Side-chain changes in a nanobody designed against a bacterial NAD-binding protein

The target is a bacterial NAD-binding protein, with the sequence: MVKLSGNFLIASVIESLGEAMALAEKGGIDRHQYLDILTSTLFGAPIYKTYGALIAERKFQPAGFAAPLGQKDIRLVLAAAEALQVPLPLASLLRDRFLSLLAHGGEELDWSAIGDLPGRDAGLDTITSASSHGFLSARENAR

The starting nanobody, numbered sequentially like the target, is: EVQLVESGGGLVQAGGSLRLSCVASGIDISGSFLAWYRQPPGNERDWVATIYASIINYADSVKGRFTVSRDNAKNTLYLQMNSLEPEDTATYYCWDLFDFIWGQGTLVTVSS

A model of the two together, with the target as the first chain:
Amino acid sequence: MVKLSGNFLIASVIESLGEAMALAEKGGIDRHQYLDILTSTLFGAPIYKTYGALIAERKFQPAGFAAPLGQKDIRLVLAAAEALQVPLPLASLLRDRFLSLLAHGGEELDWSAIGDLPGRDAGLDTITSASSHGFLSARENAR
Amino acid sequence: EVQLVESGGGLVQAGGSLRLSCVASGIDISGSFLAWYRQPPGNERDWVATIYASIINYADSVKGRFTVSRDNAKNTLYLQMNSLEPEDTATYYCWDLFDFIWGQGTLVTVSS
């Protein structure tokens, strides 16, 4: 229970960082500067520094924890939540994030690659060749 | 089951060096989220360093003096500690984030 709920919390941090970075970037703030501000002030815990760096740099390979393993943990936490009648709306969001990532060939990426999806949904990865550096390049190489 | 075993602690004079080891079993450290923490006598555990994939982060108090590395063949995480100061005196712990496992710790004492 502790490990499973802890991994749910980590995935939630990854999601919130991805959303916050996408918002900041669309607002004209460099995402590396934004992360530096966060991690030097209120968000100095190792998990923000580590996953923030992976998301900001888009370094999802080699995977430290592969996306299918993250998907499995979210599936398991949702099953436990249903059995105990504990609503987890955020876990339902994370389930769809992993479905989207894996549907686009992200199975060899680190699970923090779900943190790149908010920027992609906001159009950051599809507008210019400089912004087309994305997690899906691993899918093209896997062919 | 996952186990972490720290070793390499001891007594050292200020300015000296030590290398701590954390031997892992039940996991492959090359894909793990690992950290070093330390607990000074009578104080709370403080974060020292984290290693995950290609990303290594250090606490400001140890940056430039401590180096994390790993040997995947030996499934071992290292903490090289240089230019040791008396305030580095603590029990040092290895931590596995994904399994929520601590090692038992190894004591480092830095004398002036």

All structures and outcomes described here are computed predictions, not measurements.

In round 1, I55P in the binder's CDR2 makes for a worse predicted binder than the start. Isoleucine lies against target T50, A53 and L54 along a helix, whereas proline reaches only L54. The smaller footprint probably explains the loss, although proline may also constrain the loop.

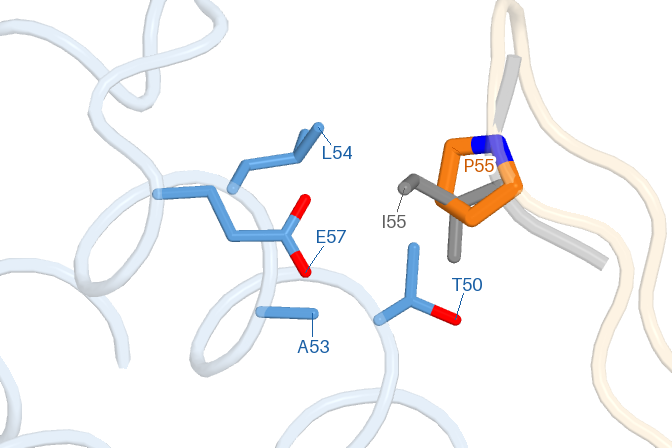
I55P near target T50, A53, L54 and E57, with the old side chain gray, the new one orange and target residues blue. Dashes in these pictures mark polar contacts in a single prediction; the description keeps to bonds found in a majority of the models.

Round 2 alters the starting binder by Y52R/F98W, and its predicted grip loosens sharply. Y52 in CDR2 normally contacts target T50, Y51, L54, G64 and D110, and hydrogen-bonds to D110 and the F65 backbone. F98 in CDR3 meets target I10, F65 and W111. The variant cannot be placed reliably, so neither change can be singled out.

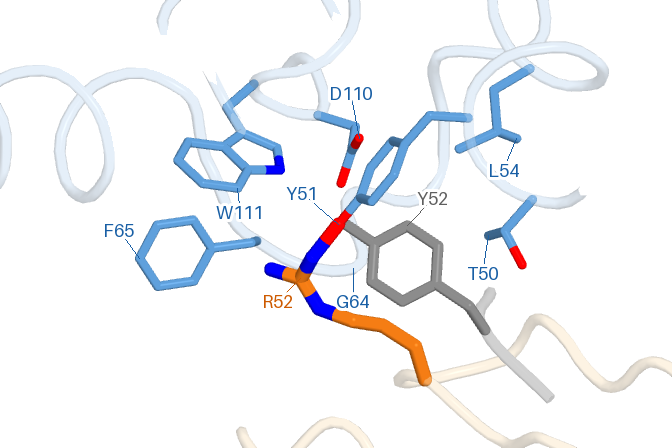
Y52R beside target Y51, L54, F65 and D110.

In round 3, the binder is modified through F98H, and its predicted affinity rises. Histidine gives up target I10 but stays against F65 and W111 and adds a hydrogen bond to Y51. Binder T50 also gains contact with target P46. A ring that can hydrogen-bond seems to suit this aromatic but partly polar site. This variant becomes the current lead.

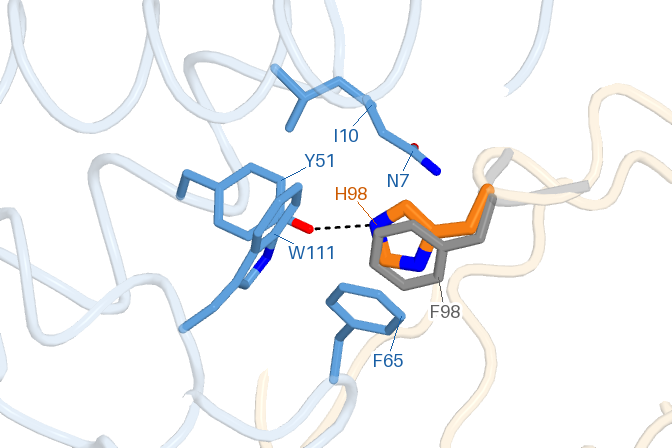
F98H among target N7, I10, Y51, F65 and W111.

In round 4, T50K/Y52L in CDR2 is strongly detrimental to predicted binding relative to the current lead. Lysine puts a long, charged chain where threonine meets target P46, and leucine cannot form the tyrosine's side-chain hydrogen bonds. Either could be costly, but the modelled complex is too uncertain to show new contacts.

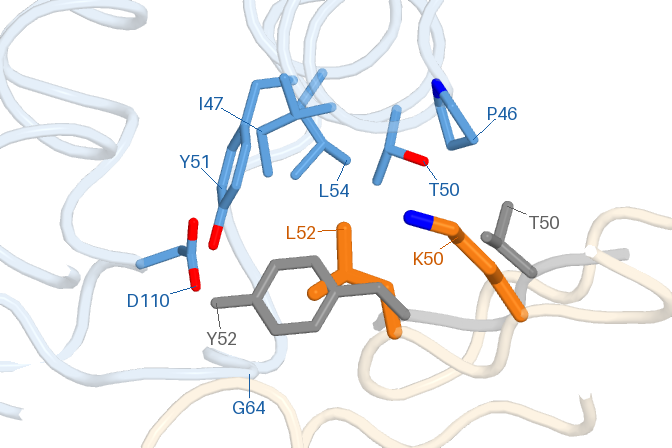
T50K/Y52L near target P46, T50, Y51 and D110.

Introducing F33L/Y52I in round 5 greatly lowers predicted affinity. In CDR1, F33 rests against target T50 and Y51, while leucine retains only Y51. I52 preserves much of the tyrosine's packing but loses target D110 and the bond to the F65 backbone. Binder H98 gains a bond to target N7, while binder T50 and I55 lose contacts. Nonpolar bulk alone may be insufficient at position 52.

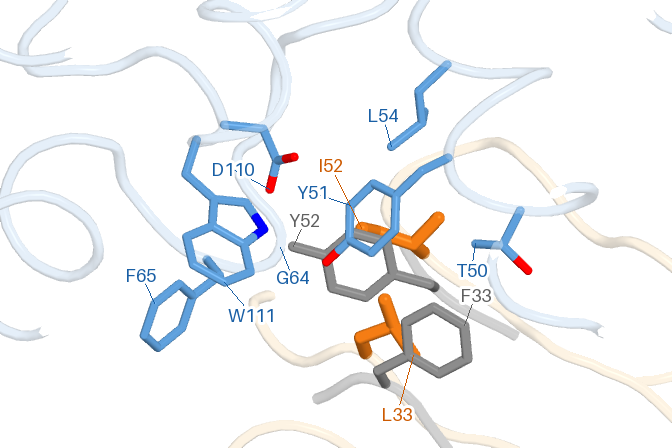
F33L/Y52I beside target T50, Y51, F65 and D110.

In round 6, F33Y/D99Y makes for a worse predicted binder. Y33 keeps the phenylalanine's contacts and adds hydrogen bonds to target T50 and the P46 backbone. In CDR3, Y99 still touches target K3 but cannot reproduce the aspartate's salt bridge. Losing that charge pair plausibly outweighs the new bonds, though the changes are not tested separately.

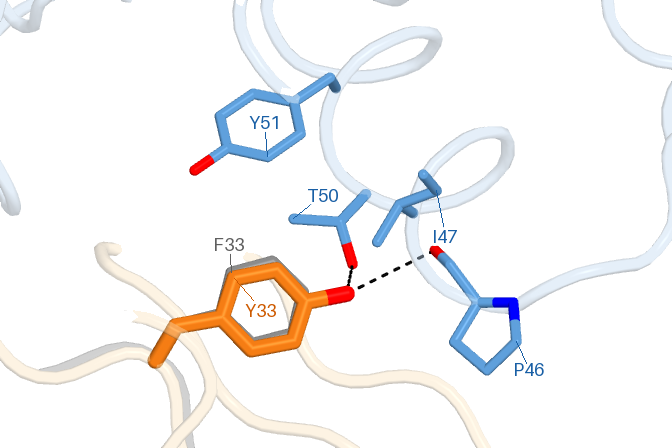
F33Y beside target P46, I47, T50 and Y51.

Round 7 alters the binder by I55A/L97R, loosening its predicted grip. Like proline, alanine at 55 retains only target L54. In CDR3, L97 lies against target I10 and I47; arginine keeps I10 and hydrogen-bonds to N7 but leaves I47, which binder F33 now touches. Binder H98 loses both target W111 and its bond to Y51. The new polar contact apparently fails to repay these losses.

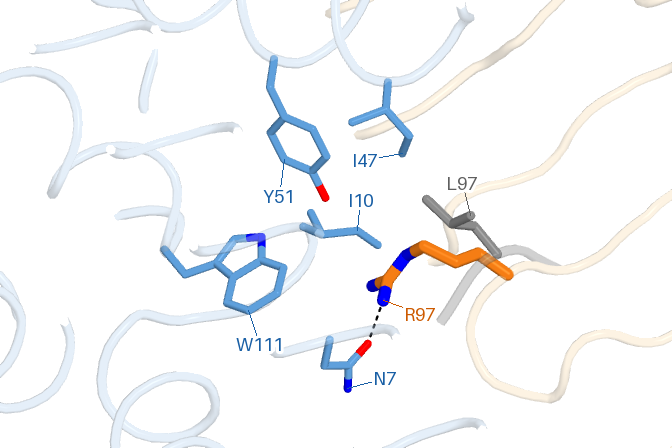
L97R near target N7, I10 and I47.

In round 8, the binder is modified through F33N/S54N, and its predicted affinity holds about steady. N33 trades target T50 and Y51 for contact with G64 and a hydrogen bond to its backbone. In CDR2, S54 only grazes target L54 and K59, and N54 finds no stable partner. Binder Y52 loses its bond to target F65 but gains one to Y51, and H98 bonds to target N7. These exchanges may offset the missing ring. The current lead is retained.

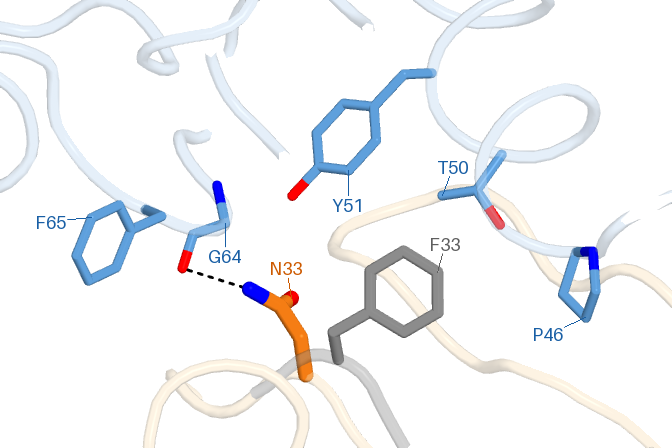
F33N near target T50, Y51, G64 and F65.

In round 9, F33R/S54N is strongly detrimental to predicted binding. R33 abandons target T50 and Y51 and merely brushes F65, while N54 meets target P62. Binder T50, I55 and L97 also lose contacts. This variant differs from the previous one only at position 33, so arginine accounts for the gap, probably because its long, charged chain finds no partner there.

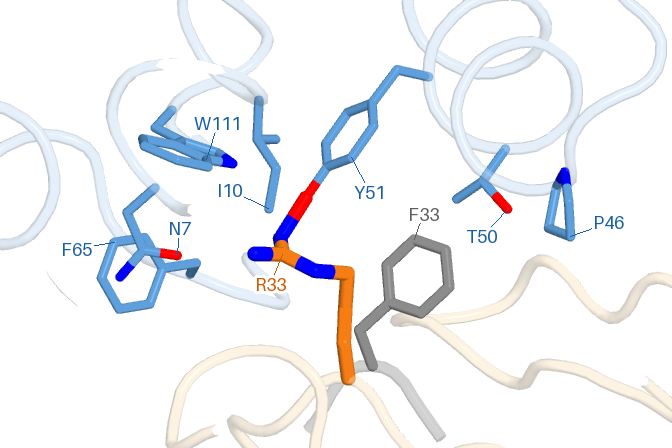
F33R near target T50, Y51 and F65.

Introducing Y52N in round 10 greatly lowers predicted affinity. The tyrosine's broad packing and its bonds to target F65 and D110 give way to a faint contact with L54. Binder A53 and S54 engage target P62, without evident compensation. This single change shows the importance of Y52, whose reach asparagine apparently cannot match.

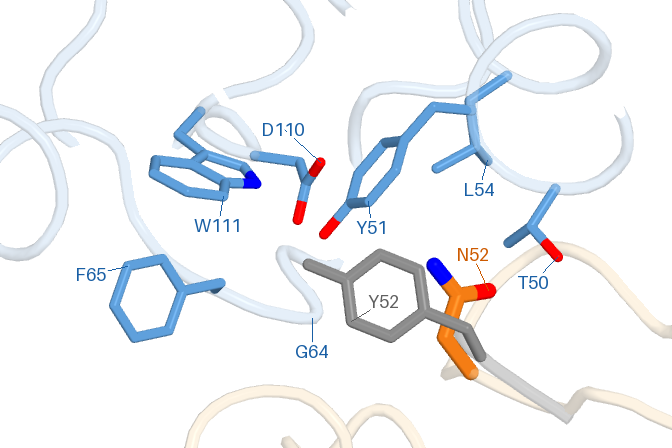
Y52N among target Y51, L54, F65 and D110.

In round 11, G31T/A53L makes for a better predicted binder. Both original residues are small and only skim a target loop, G31 in CDR1 at G64 and F65, and A53 in CDR2 at P62. T31 now sits against target G64, and L53 against A63 and G64. The larger side chains probably fill space beside these small loop residues, although their separate contributions are unknown. Both join F98H in the current lead.

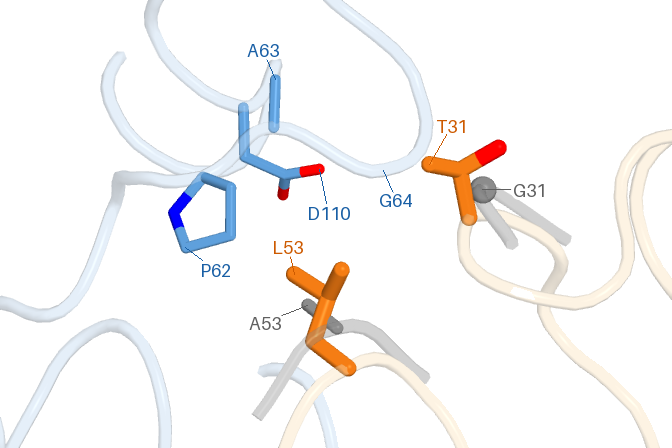
G31T/A53L beside target P62, A63 and G64.

Round 12 alters the binder by F33T/L97Y, and its predicted grip loosens sharply. T33 loses target T50 and scarcely reaches Y51, while Y97 keeps target I47 but loses I10. Binder I55 also parts from target T50. Packing thins at several places, and T33 makes no replacement bond like that of N33, which may explain the decline.

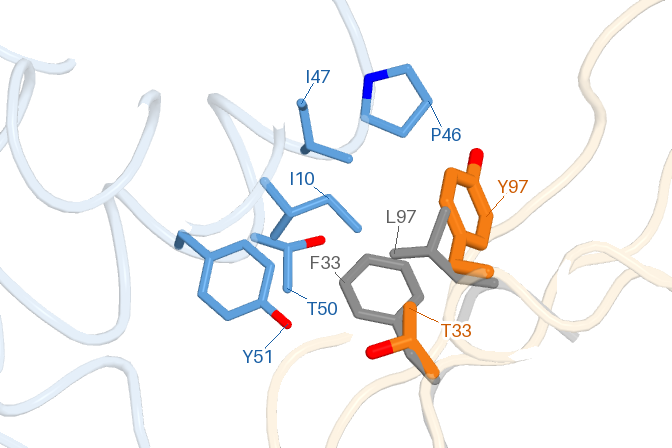
F33T/L97Y near target I10, I47, T50 and Y51.

In round 13, the binder is modified through T50K/L97W, and its predicted affinity falls steeply. The replaced residues contact target P46 (binder T50) and I10 and I47 (binder L97). Both replacements are larger and might crowd these sites, but no dependable arrangement emerges to show this. Lysine at 50 again appears without being isolated.

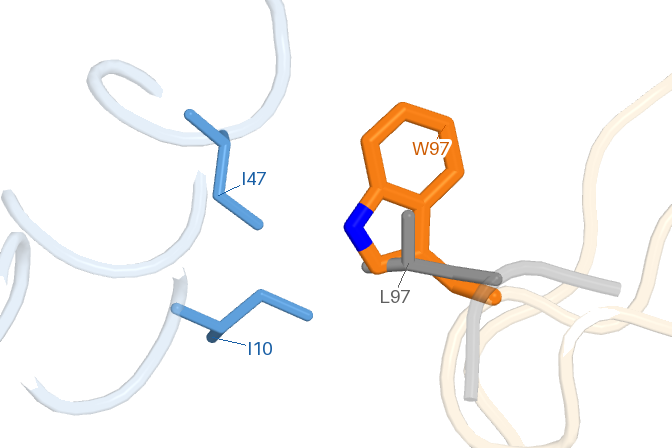
L97W near target I10 and I47.

In round 14, L97F/F100W in CDR3 is beneficial to predicted binding. F97 keeps target I47 and exchanges I10 for P46. W100 preserves the phenylalanine's contacts with target K3 and G6, takes over I10 and hydrogen-bonds to N7. Binder F33 also gains target I47. The pair seems complementary, with tryptophan covering the residue that position 97 leaves and supplying a ring NH for bonding. Both changes enter the current lead.

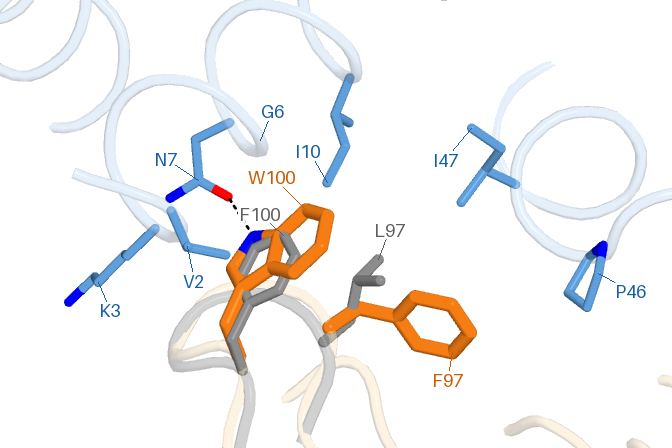
L97F/F100W beside target K3, G6, N7, I10, P46 and I47.

Introducing W100T in round 15 lowers predicted affinity. Threonine touches target V2 and K3 but loses G6, I10 and the bond to N7, though binder H98 regains target W111. This supports a role for a broad ring over the helix, where target G6 has no side chain and leaves room.

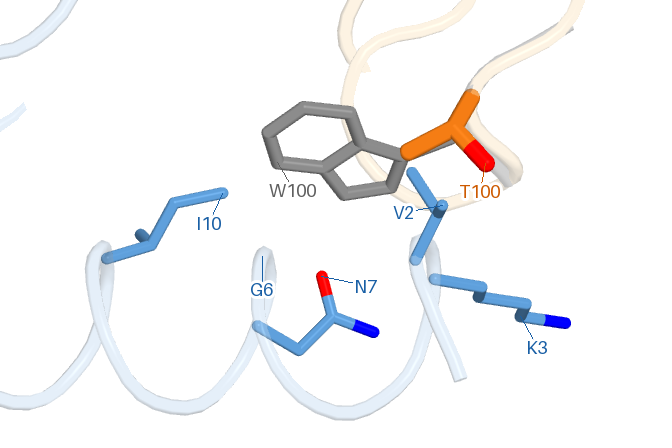
W100T beside target V2, K3, G6, N7 and I10.

In round 16, T50V makes for an essentially unchanged predicted binder. Valine resembles threonine in size and branching and touches the same target residue, P46, so the hydroxyl appears dispensable. The current lead keeps threonine.

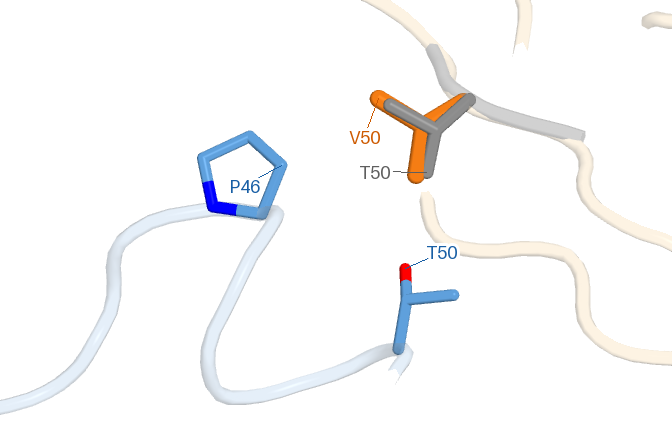
Binder T50V beside target P46 and T50.

Round 17 alters the binder by T31L/H98D, sharply loosening its predicted grip. L31 touches target G64 just as threonine does. In the current lead, H98 contacts target F65 and hydrogen-bonds to Y51 and, through its backbone, to N7. Aspartate loses those bonds and only grazes target K3, N7 and F65. H98D is the likelier cause, since it places a short, charged group among aromatic residues.

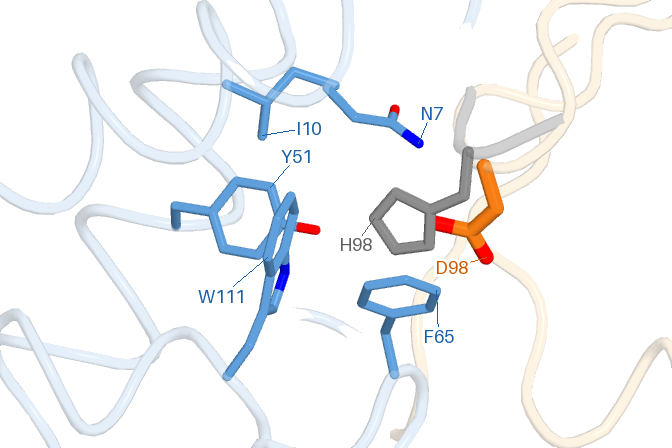
H98D among target N7, Y51, F65 and W111.

In round 18, the binder is modified through T50R/Y52R, and its predicted affinity falls steeply. R50 keeps target P46 and hydrogen-bonds to target T50. R52 forms a salt bridge with target D110 but otherwise retains only L54, while binder T31 and F33 lose contacts. The new polar pairings and added packing by binder L53 and H98 apparently cannot replace the tyrosine's network.

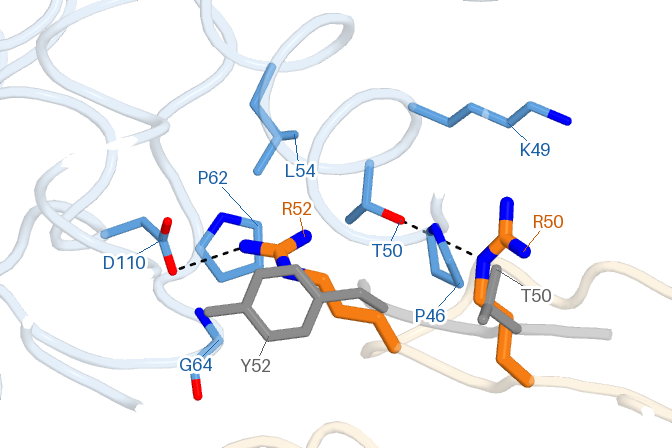
T50R/Y52R near target P46, T50, L54 and D110.

The best design overall is the round 14 variant, carrying G31T/A53L/L97F/F98H/F100W. It has a confidently modelled interface and is predicted to bind far better than the start.

Its sequence is: EVQLVESGGGLVQAGGSLRLSCVASGIDISTSFLAWYRQPPGNERDWVATIYLSIINYADSVKGRFTVSRDNAKNTLYLQMNSLEPEDTATYYCWDFHDWIWGQGTLVTVSS

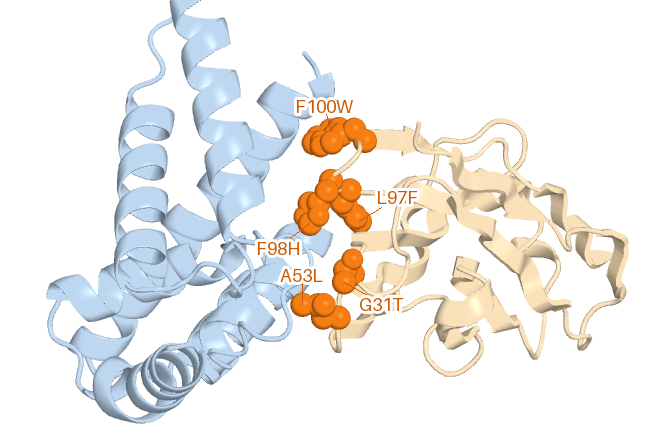
The final complex, with the target pale blue, the binder pale orange and side chains that differ from the start as orange spheres.

Against this target, the predictions favor rings that both pack and hydrogen-bond: binder Y52 reaching target D110 and the F65 backbone, H98 beside target Y51 and F65, and W100 across target G6, N7 and I10. Around these, they favor nonpolar cover, with binder I55 along target T50, A53 and L54, and F97 against target P46 and I47. Binder F33 suits target I47, T50 and Y51, although asparagine is tolerated there alongside S54N. With less certainty, because these changes come in pairs, they favor binder T31 and L53 against the target's A63–G64 loop and an acidic residue at 99 facing target K3. Binder position 50 accepts compact threonine or valine.

The predictions argue against replacing Y52, shrinking positions 55 or 100, and placing arginine at 33. Variants with lysine or arginine at 50, or aspartate at 98, also fare poorly, though always with a second change. A new hydrogen bond or salt bridge is no assurance of stronger predicted binding when established contacts are lost with it.